Minibinder design against a DUF2116 family Zn-ribbon protein

The target is a DUF2116 family Zn-ribbon domain-containing protein from Bacteroidota.

Target sequence: MEKLISCLECGGAMKGRRGKKFCSDQCRAAYHNTQKSDEEKKVLQLNSILRKNRSILKKLNPEGYTNLRPEVLKQLGFDFRFYTHQYKTDQDATYYFCYEWGYQVLEQQGKVLIVQWQKYMKPFSPLPK

Starting binder sequence: SLHERLVSIYAKLGHIEYLINRGIEEARRRGPGAARTLRELEAMLRVHDAKMDAVQRLIKAAQ

This is the structural model for those sequences.
Amino acid sequence: MEKLISCLECGGAMKGRRGKKFCSDQCRAAYHNTQKSDEEKKVLQLNSILRKNRSILKKLNPEGYTNLRPEVLKQLGFDFRFYTHQYKTDQDATYYFCYEWGYQVLEQQGKVLIVQWQKYMKPFSPLPK
Amino acid sequence: SLHERLVSIYAKLGHIEYLINRGIEEARRRGPGAARTLRELEAMLRVHDAKMDAVQRLIKAAQ
Repeated sequence: MEKLISCLECGGAMKGRRGKKFCSDQCRAAYHNTQKSDEEKKVLQLNSILRKNRSILKKLNPEGYTNLRPEVLKQLGFDFRFYTHQYKTDQDATYYFCYEWGYQVLEQQGKVLIVQWQKYMKPFSPLPK
Repeated sequence: SLHERLVSIYAKLGHIEYLINRGIEEARRRGPGAARTLRELEAMLRVHDAKMDAVQRLIKAAQ
């Protein structure tokens, strides 16, 4: 006598072999469509974080170079975990960019220097444009 | 808004701090002939840092 198991999508009781996951093709399709939508939402969320980071850096740097406390970036909602790319200078300074706006950590001062991307930083782009 | 104006002020002060640091670097390269200028710039930086800290606190209070 087979045991009743539960459909992963609807929770309905069903009979089947070990490993059966869905009571119907409709539930299988709905489950997989929901998973794709959730994955897309995560991508969009990351994009939103990066855009917000870029916007904050741009707003704080109207004159081209700006020396700040990192706490102000946090107060405005900046997320230091996420950036699009790095640039390392010949002097071993590292810039972290959210698109064309970035910052350098000034460790001895406990501050950051906000910068805008310059053409001499071009050598690497993961996306040709 | 007051918050937006304070953030704008803070950004301008941050640019001025960058310029003060550039002036300090130049005075150090010139050596003893710029010693008085270097001391004045370093004193100016300390006062400027205190202003930036104060504006930072105002931004937090205005949220």

All structures and binding outcomes here are computed predictions, not measurements.

Step 1. E17F + Y18Q is predicted to be very harmful, so the starting design remains the parent sequence. In the binder's first helix, Glu17 packs against target Asn67 and forms a salt bridge with target Lys111, while Tyr18 rests on target Tyr65 and Leu113. The variant has no reliable placement on the target. Losing the charge pair, the aromatic packing or both could be responsible.

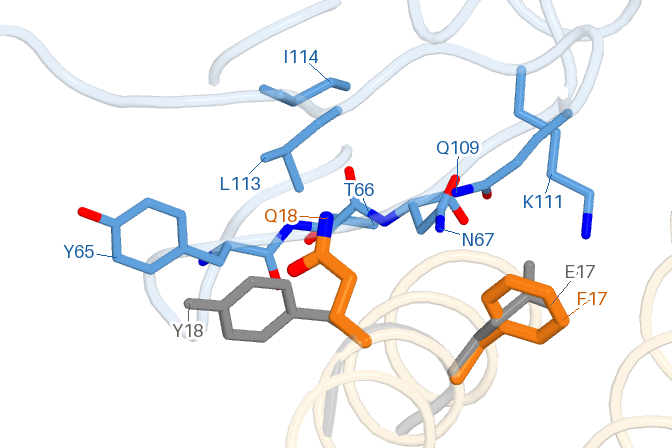
E17F + Y18Q laid onto the parent's pose near target Tyr65, Asn67, Lys111 and Leu113, with old side chains gray, new ones orange and target residues blue. Dashes in these pictures mark polar contacts in a single prediction; some don't hold up in repeat predictions, and the text doesn't count them.

Step 2. H15N + D53S leaves predicted binding about the same and is not carried forward. Binder Asn15, like the histidine, lies against target Glu63 and hydrogen-bonds to the backbone of target Tyr65. In the second helix, Ser53 trades the aspartate's salt bridge with target Arg69 for a hydrogen bond, and binder Lys60 gains packing on target Gln75. Smaller polar groups seem able to serve at both replaced positions.

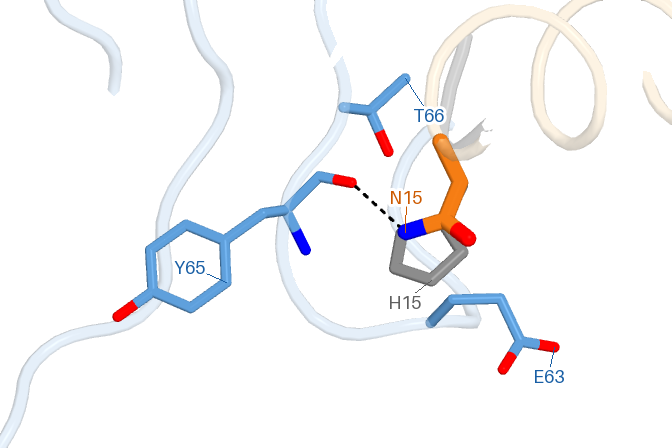
H15N beside target Glu63, Tyr65 and Thr66.

Step 3. With Y10W + A11F + D49E + D53R, predicted binding is much weaker. In the parent, binder Tyr10 packs on target Leu68 and Val72 and hydrogen-bonds to the Arg69 backbone, while Ala11 fits against target Leu60 and Pro62. Binder Asp49 and Asp53 both pair with target Arg69, and Asp49 also with Lys111. No dependable pose survives. Larger rings may crowd the hydrophobic patch, and Arg53 would face a like charge, but these effects cannot be separated.

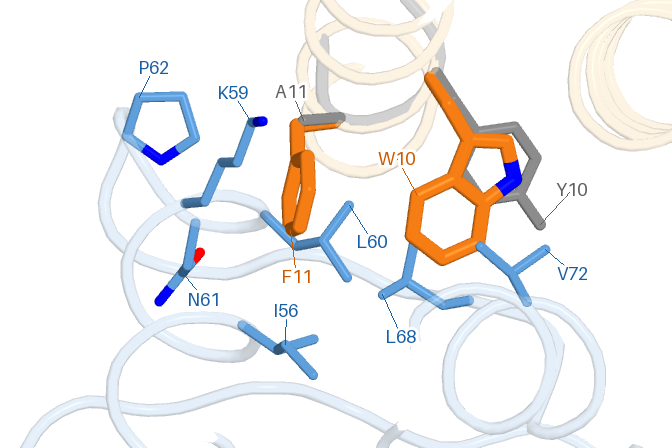
Y10W + A11F laid onto the parent's pose near target Leu60, Pro62, Leu68 and Val72.

Step 4. E25R + H48N is predicted to be very helpful, and the variant becomes the parent sequence. Neither binder position, 25 in the first helix or 48 in the second, touches the target consistently before or after replacement, so the contacts do not explain the gain. An effect on the binder's own fold or charge distribution is possible, and neither replacement can be credited alone.

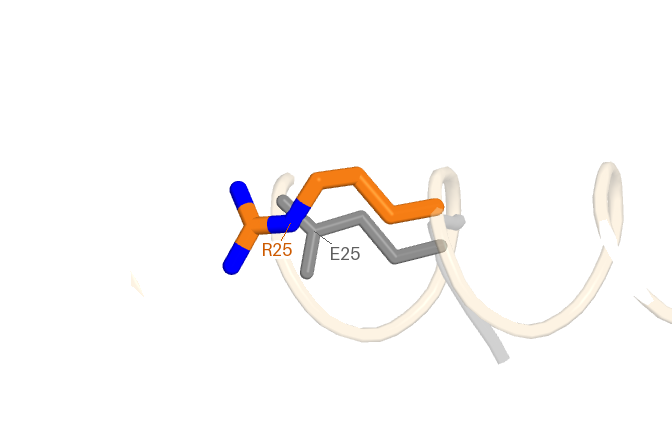
E25R, with no target residue close enough to be drawn.

Step 5. Y18V + I59V gives much weaker predicted binding, and the parent stays. Binder Ile59 only grazes target Gln75 and Leu76, whereas Tyr18 packs on target Tyr65 and Leu113. The model cannot settle on a position for the variant. Tyr18 is the likelier loss, since valine is hydrophobic but probably too short to cover the same surface.

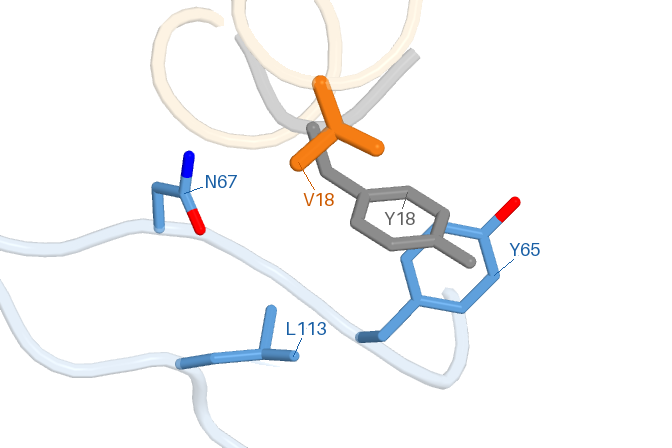
Y18V near target Tyr65, Asn67 and Leu113.

Step 6. A11D + H15F + I59T + Q63N is predicted to be strongly harmful. Binder Asp11 would put a charge against target Leu60 and Pro62, and Phe15 cannot make the histidine's side-chain hydrogen bond to the target Tyr65 backbone. Thr59 alters a marginal contact, while Asn63 shortens the terminal glutamine that bonds to the target Gln75 backbone. The binder's placement becomes uncertain, and any of these could contribute.

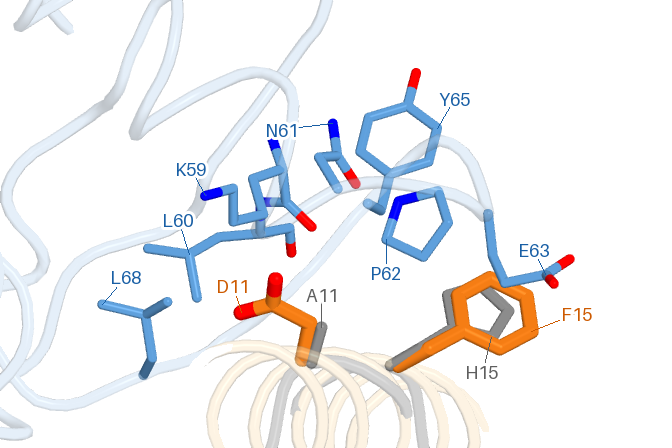
A11D + H15F laid onto the parent's pose near target Leu60, Pro62, Glu63 and Tyr65.

Step 7. After G14A + K60I, predicted binding is far weaker. Binder Gly14 makes a backbone-to-backbone hydrogen bond with the target strand at Asn67, while Lys60 only brushes target Gln75. No convincing complex forms. Glycine lets a helix approach a strand very closely, so even a methyl group may hold the two apart, although the replacement at 60 could share the blame.

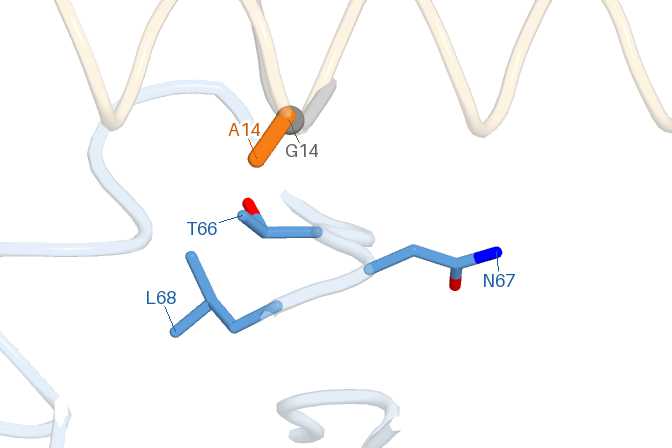
G14A beside target Thr66, Asn67 and Leu68.

Step 8. Y10H + Q56S is predicted to be very harmful. The binder still docks, but His10 keeps only the packing on target Val72, giving up the tyrosine's contact with Leu68 and its hydrogen bond to the Arg69 backbone. Binder Gln56 also packs on Val72, whereas Ser56 only skims Val72 and Gln75. The two smaller side chains appear to leave this hydrophobic patch poorly covered.

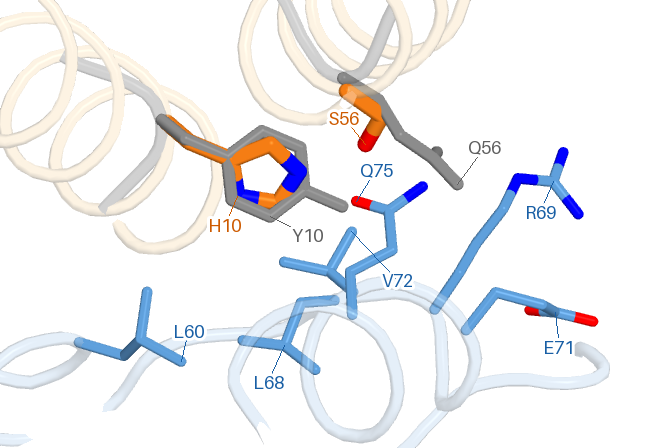
Y10H + Q56S near target Leu68, Arg69, Val72 and Gln75.

Step 9. For G14I + Q56F, predicted binding is much weaker. The parent's backbone bond from binder Gly14 to target Asn67 and its packing of Gln56 on target Val72 give way to an unresolved pose. A branched side chain at 14 would plausibly obstruct the close approach to the strand, consistent with step 7. Whether phenylalanine itself suits position 56 remains open.

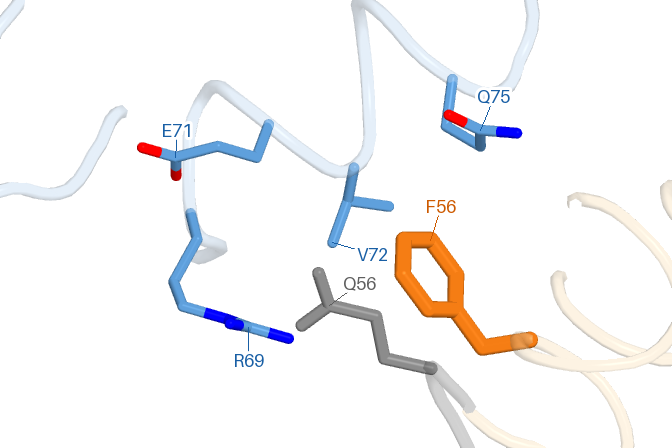
Q56F near target Arg69, Glu71, Val72 and Gln75.

Step 10. Y10V + H15V is predicted to be highly harmful. Valine lacks the reach of binder Tyr10 across target Leu68 and Val72, and it has no polar group to replace the bond from binder His15 to the target Tyr65 backbone. The variant finds no trustworthy fit. Beside the tolerated asparagine of step 2, this suggests that hydrogen bonding matters at 15, though the loss of Tyr10 might suffice.

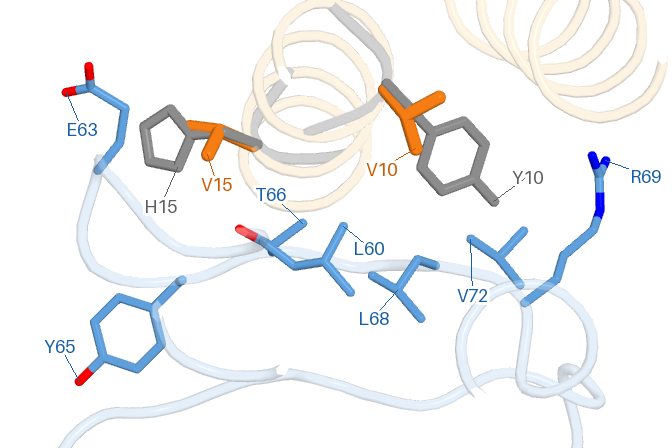
Y10V + H15V laid onto the parent's pose near target Glu63, Tyr65, Leu68 and Val72.

Step 11. E17V + Q63N makes predicted binding far weaker. Binder Glu17 lies against target Asn67 and Lys111 and pairs with the lysine's charge, while Gln63 bonds to the target Gln75 backbone. With both replaced, the docking is unreliable. Valine offers these polar neighbors no side-chain hydrogen bond, and asparagine may be too short for the terminal contact.

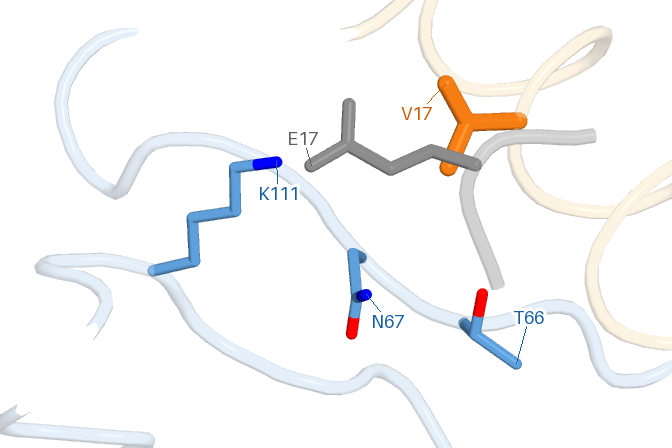
E17V beside target Thr66, Asn67 and Lys111.

Step 12. Q56L + Q63H is predicted to be harmless but brings no clear gain, so the parent is kept. Binder Leu56 retains the packing on target Val72 and extends it to Glu71. His63 loses the hydrogen bond to the target Gln75 backbone and makes only glancing contact, and binder Glu17 stops packing on target Lys111. Gains and losses may cancel, or the terminal bond may matter little.

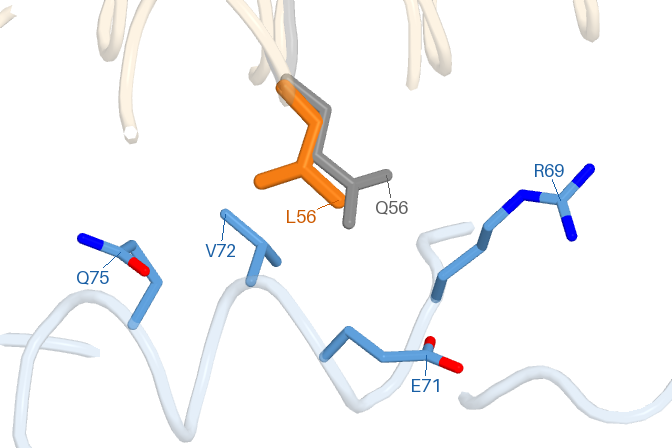
Q56L near target Arg69, Glu71, Val72 and Gln75.

Step 13. With A11D + E17H, predicted binding is much weaker. Binder Ala11 normally sits against target Leu60 and Pro62, and Glu17 forms the salt bridge with target Lys111. The variant has no well-defined binding position. As in step 6, burying aspartate against nonpolar residues is probably costly, and histidine may also fit poorly between target Asn67 and Lys111.

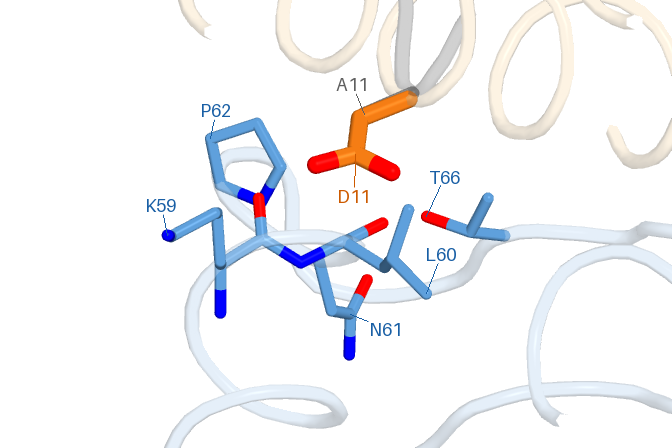
A11D laid onto the parent's pose near target Lys59, Leu60 and Pro62.

Step 14. Y10D + E17D + Y18M + M52K is predicted to be severely harmful. The binder shifts to a different pose in which none of these positions keeps a stable contact. Binder Tyr10 and Met52 both pack on target Leu68 in the parent, so making them charged probably spoils that hydrophobic site. The contacts of binder Glu17 with target Asn67 and Lys111, and of Tyr18 with target Tyr65 and Leu113, disappear too.

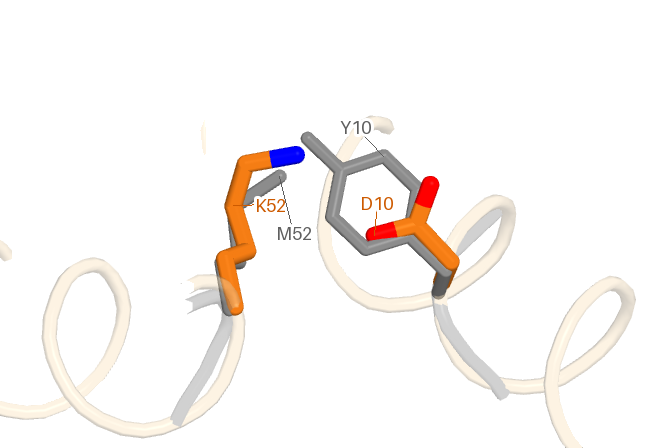
Y10D + M52K with the old binder laid onto the new pose, where no target residue is close enough to be drawn.

Step 15. H3L + E17N gives stronger predicted binding, and this variant becomes the parent sequence. Binder Asn17 gives up the salt bridge with target Lys111 but packs on both Lys111 and Asn67, and it adds a hydrogen bond to Asn67. Leu3 loses the histidine's faint contact with target Leu76, while binder Val7 gains packing on target Leu60. The charge at 17 is evidently dispensable, and the short amide may suit the strand better, though its effect is not isolated.

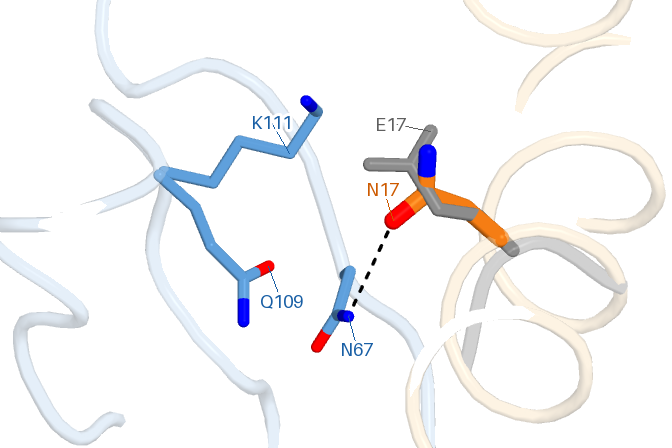
E17N beside target Asn67, Gln109 and Lys111.

Step 16. V7I + Q56K is predicted to be very harmful, and the parent stays. Binder Val7 packs on target Leu60 and Leu76, and Gln56 on target Val72. The variant docks differently, with neither new side chain in lasting contact. Isoleucine may overfill the space beside the leucines, or lysine may be unwelcome close to target Arg69.

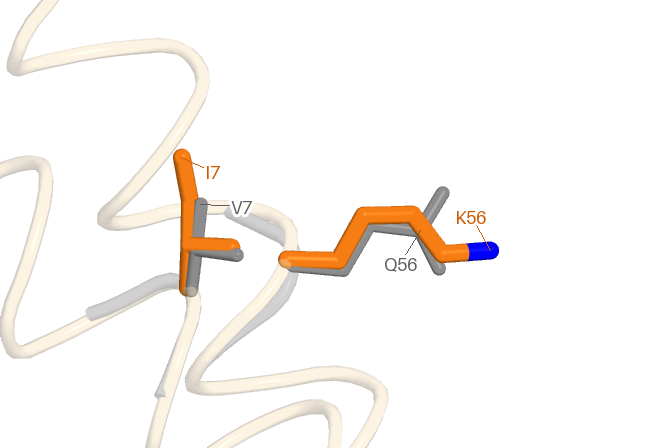
V7I + Q56K with the old binder laid onto the new pose, where no target residue is close enough to be drawn.

Step 17. N21S + E40R + Q56H + K60E is predicted to be helpful and is carried forward as the parent sequence. Binder Ser21 hydrogen-bonds to target Asn67, which the asparagine hardly reached. His56 packs on target Glu71 as well as Val72, Glu60 turns a slight touch on target Gln75 into packing, and position 40 still has no regular contact. Elsewhere, binder Asn17 exchanges packing on target Lys111 for a hydrogen bond, and Gln63 adds one to Gln75. Binder Val7 leaves target Leu60, and Tyr10 loses its bond to the target Arg69 backbone. The new contacts plausibly outweigh these losses, but no single replacement can claim the gain.

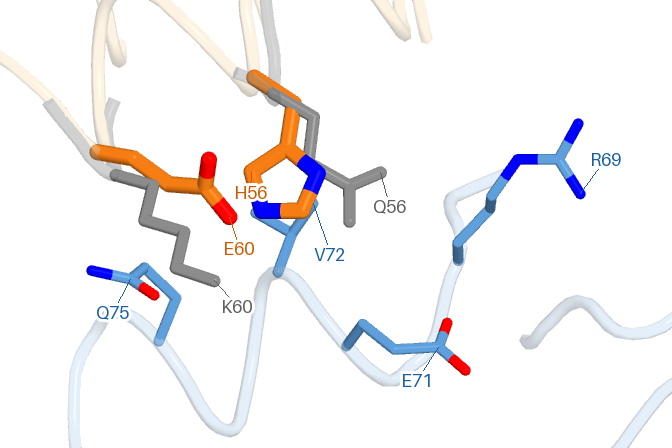
Q56H + K60E near target Arg69, Glu71, Val72 and Gln75.

Step 18. After N17Q + Y18L + E60R + Q63F, predicted binding is much weaker, and the variant is dropped. In the parent, binder Asn17 bonds to target Asn67 and Lys111, Tyr18 covers target Tyr65 and Leu113, and Glu60 and Gln63 engage target Gln75. The variant cannot be placed with any certainty. Leucine lacks the ring at 18, glutamine may overshoot at 17, and the replacements at 60 and 63 may disrupt the contacts with Gln75.

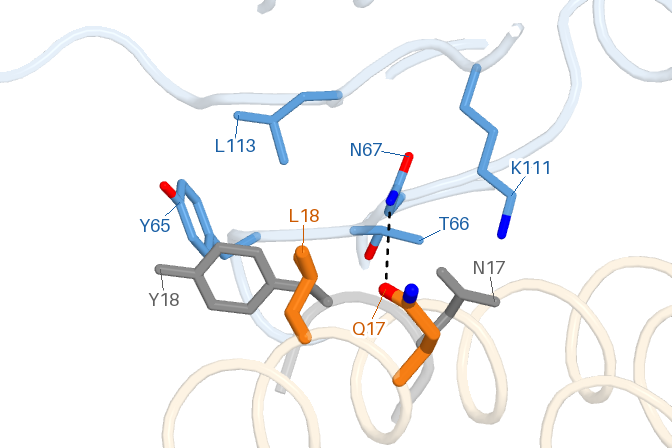
N17Q + Y18L near target Tyr65, Asn67, Lys111 and Leu113.

The best design overall comes from step 17 and carries H3L + E17N + N21S + E25R + E40R + H48N + Q56H + K60E. Its predicted binding is much stronger than that of the starting design, and its modelled interface is well defined.

Final binder sequence: SLLERLVSIYAKLGHINYLISRGIREARRRGPGAARTLRRLEAMLRVNDAKMDAVHRLIEAAQ

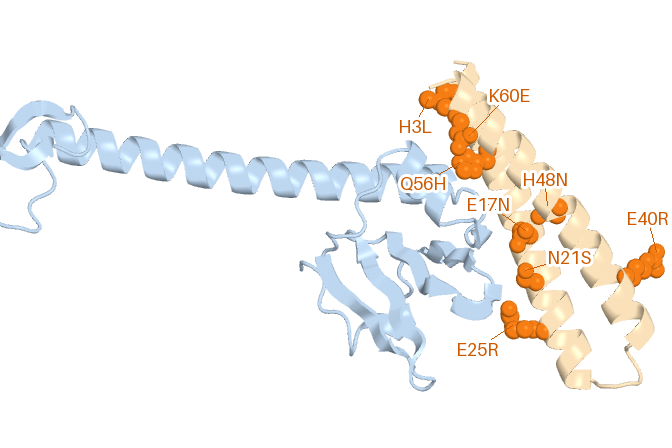
The whole final complex, with the target pale blue, the binder pale orange and side chains that differ from the start as orange spheres.

The predictions favor a first helix that lies close along the target strand around Asn67, with glycine at binder position 14 and alanine at 11 against target Leu60 and Pro62. They favor tyrosine at 10, which joins Met52 on target Leu68 and also covers Val72, and tyrosine at 18 over target Tyr65 and Leu113. Compact polar side chains suit the positions nearby: histidine or asparagine at 15 for the target Tyr65 backbone, and asparagine at 17 and serine at 21 for target Asn67.

On the second helix, the favored design uses Asp49 and Asp53 to meet target Lys111 and Arg69, although serine is tolerated at 53. Position 56 takes a medium-sized side chain, such as histidine or leucine, over target Glu71 and Val72, while Glu60 and Gln63 engage target Gln75. Arg25 and Asn48 are worth keeping together, although they lie outside the interface.

The predictions argue against any side chain at binder position 14, bulk or charge at 11, loss of either tyrosine, nonpolar residues at 15 or 17, and positive charge at 52, 53 or 56. Every step combines replacements, so these preferences are inferences, firmest where several different replacements at one position point the same way.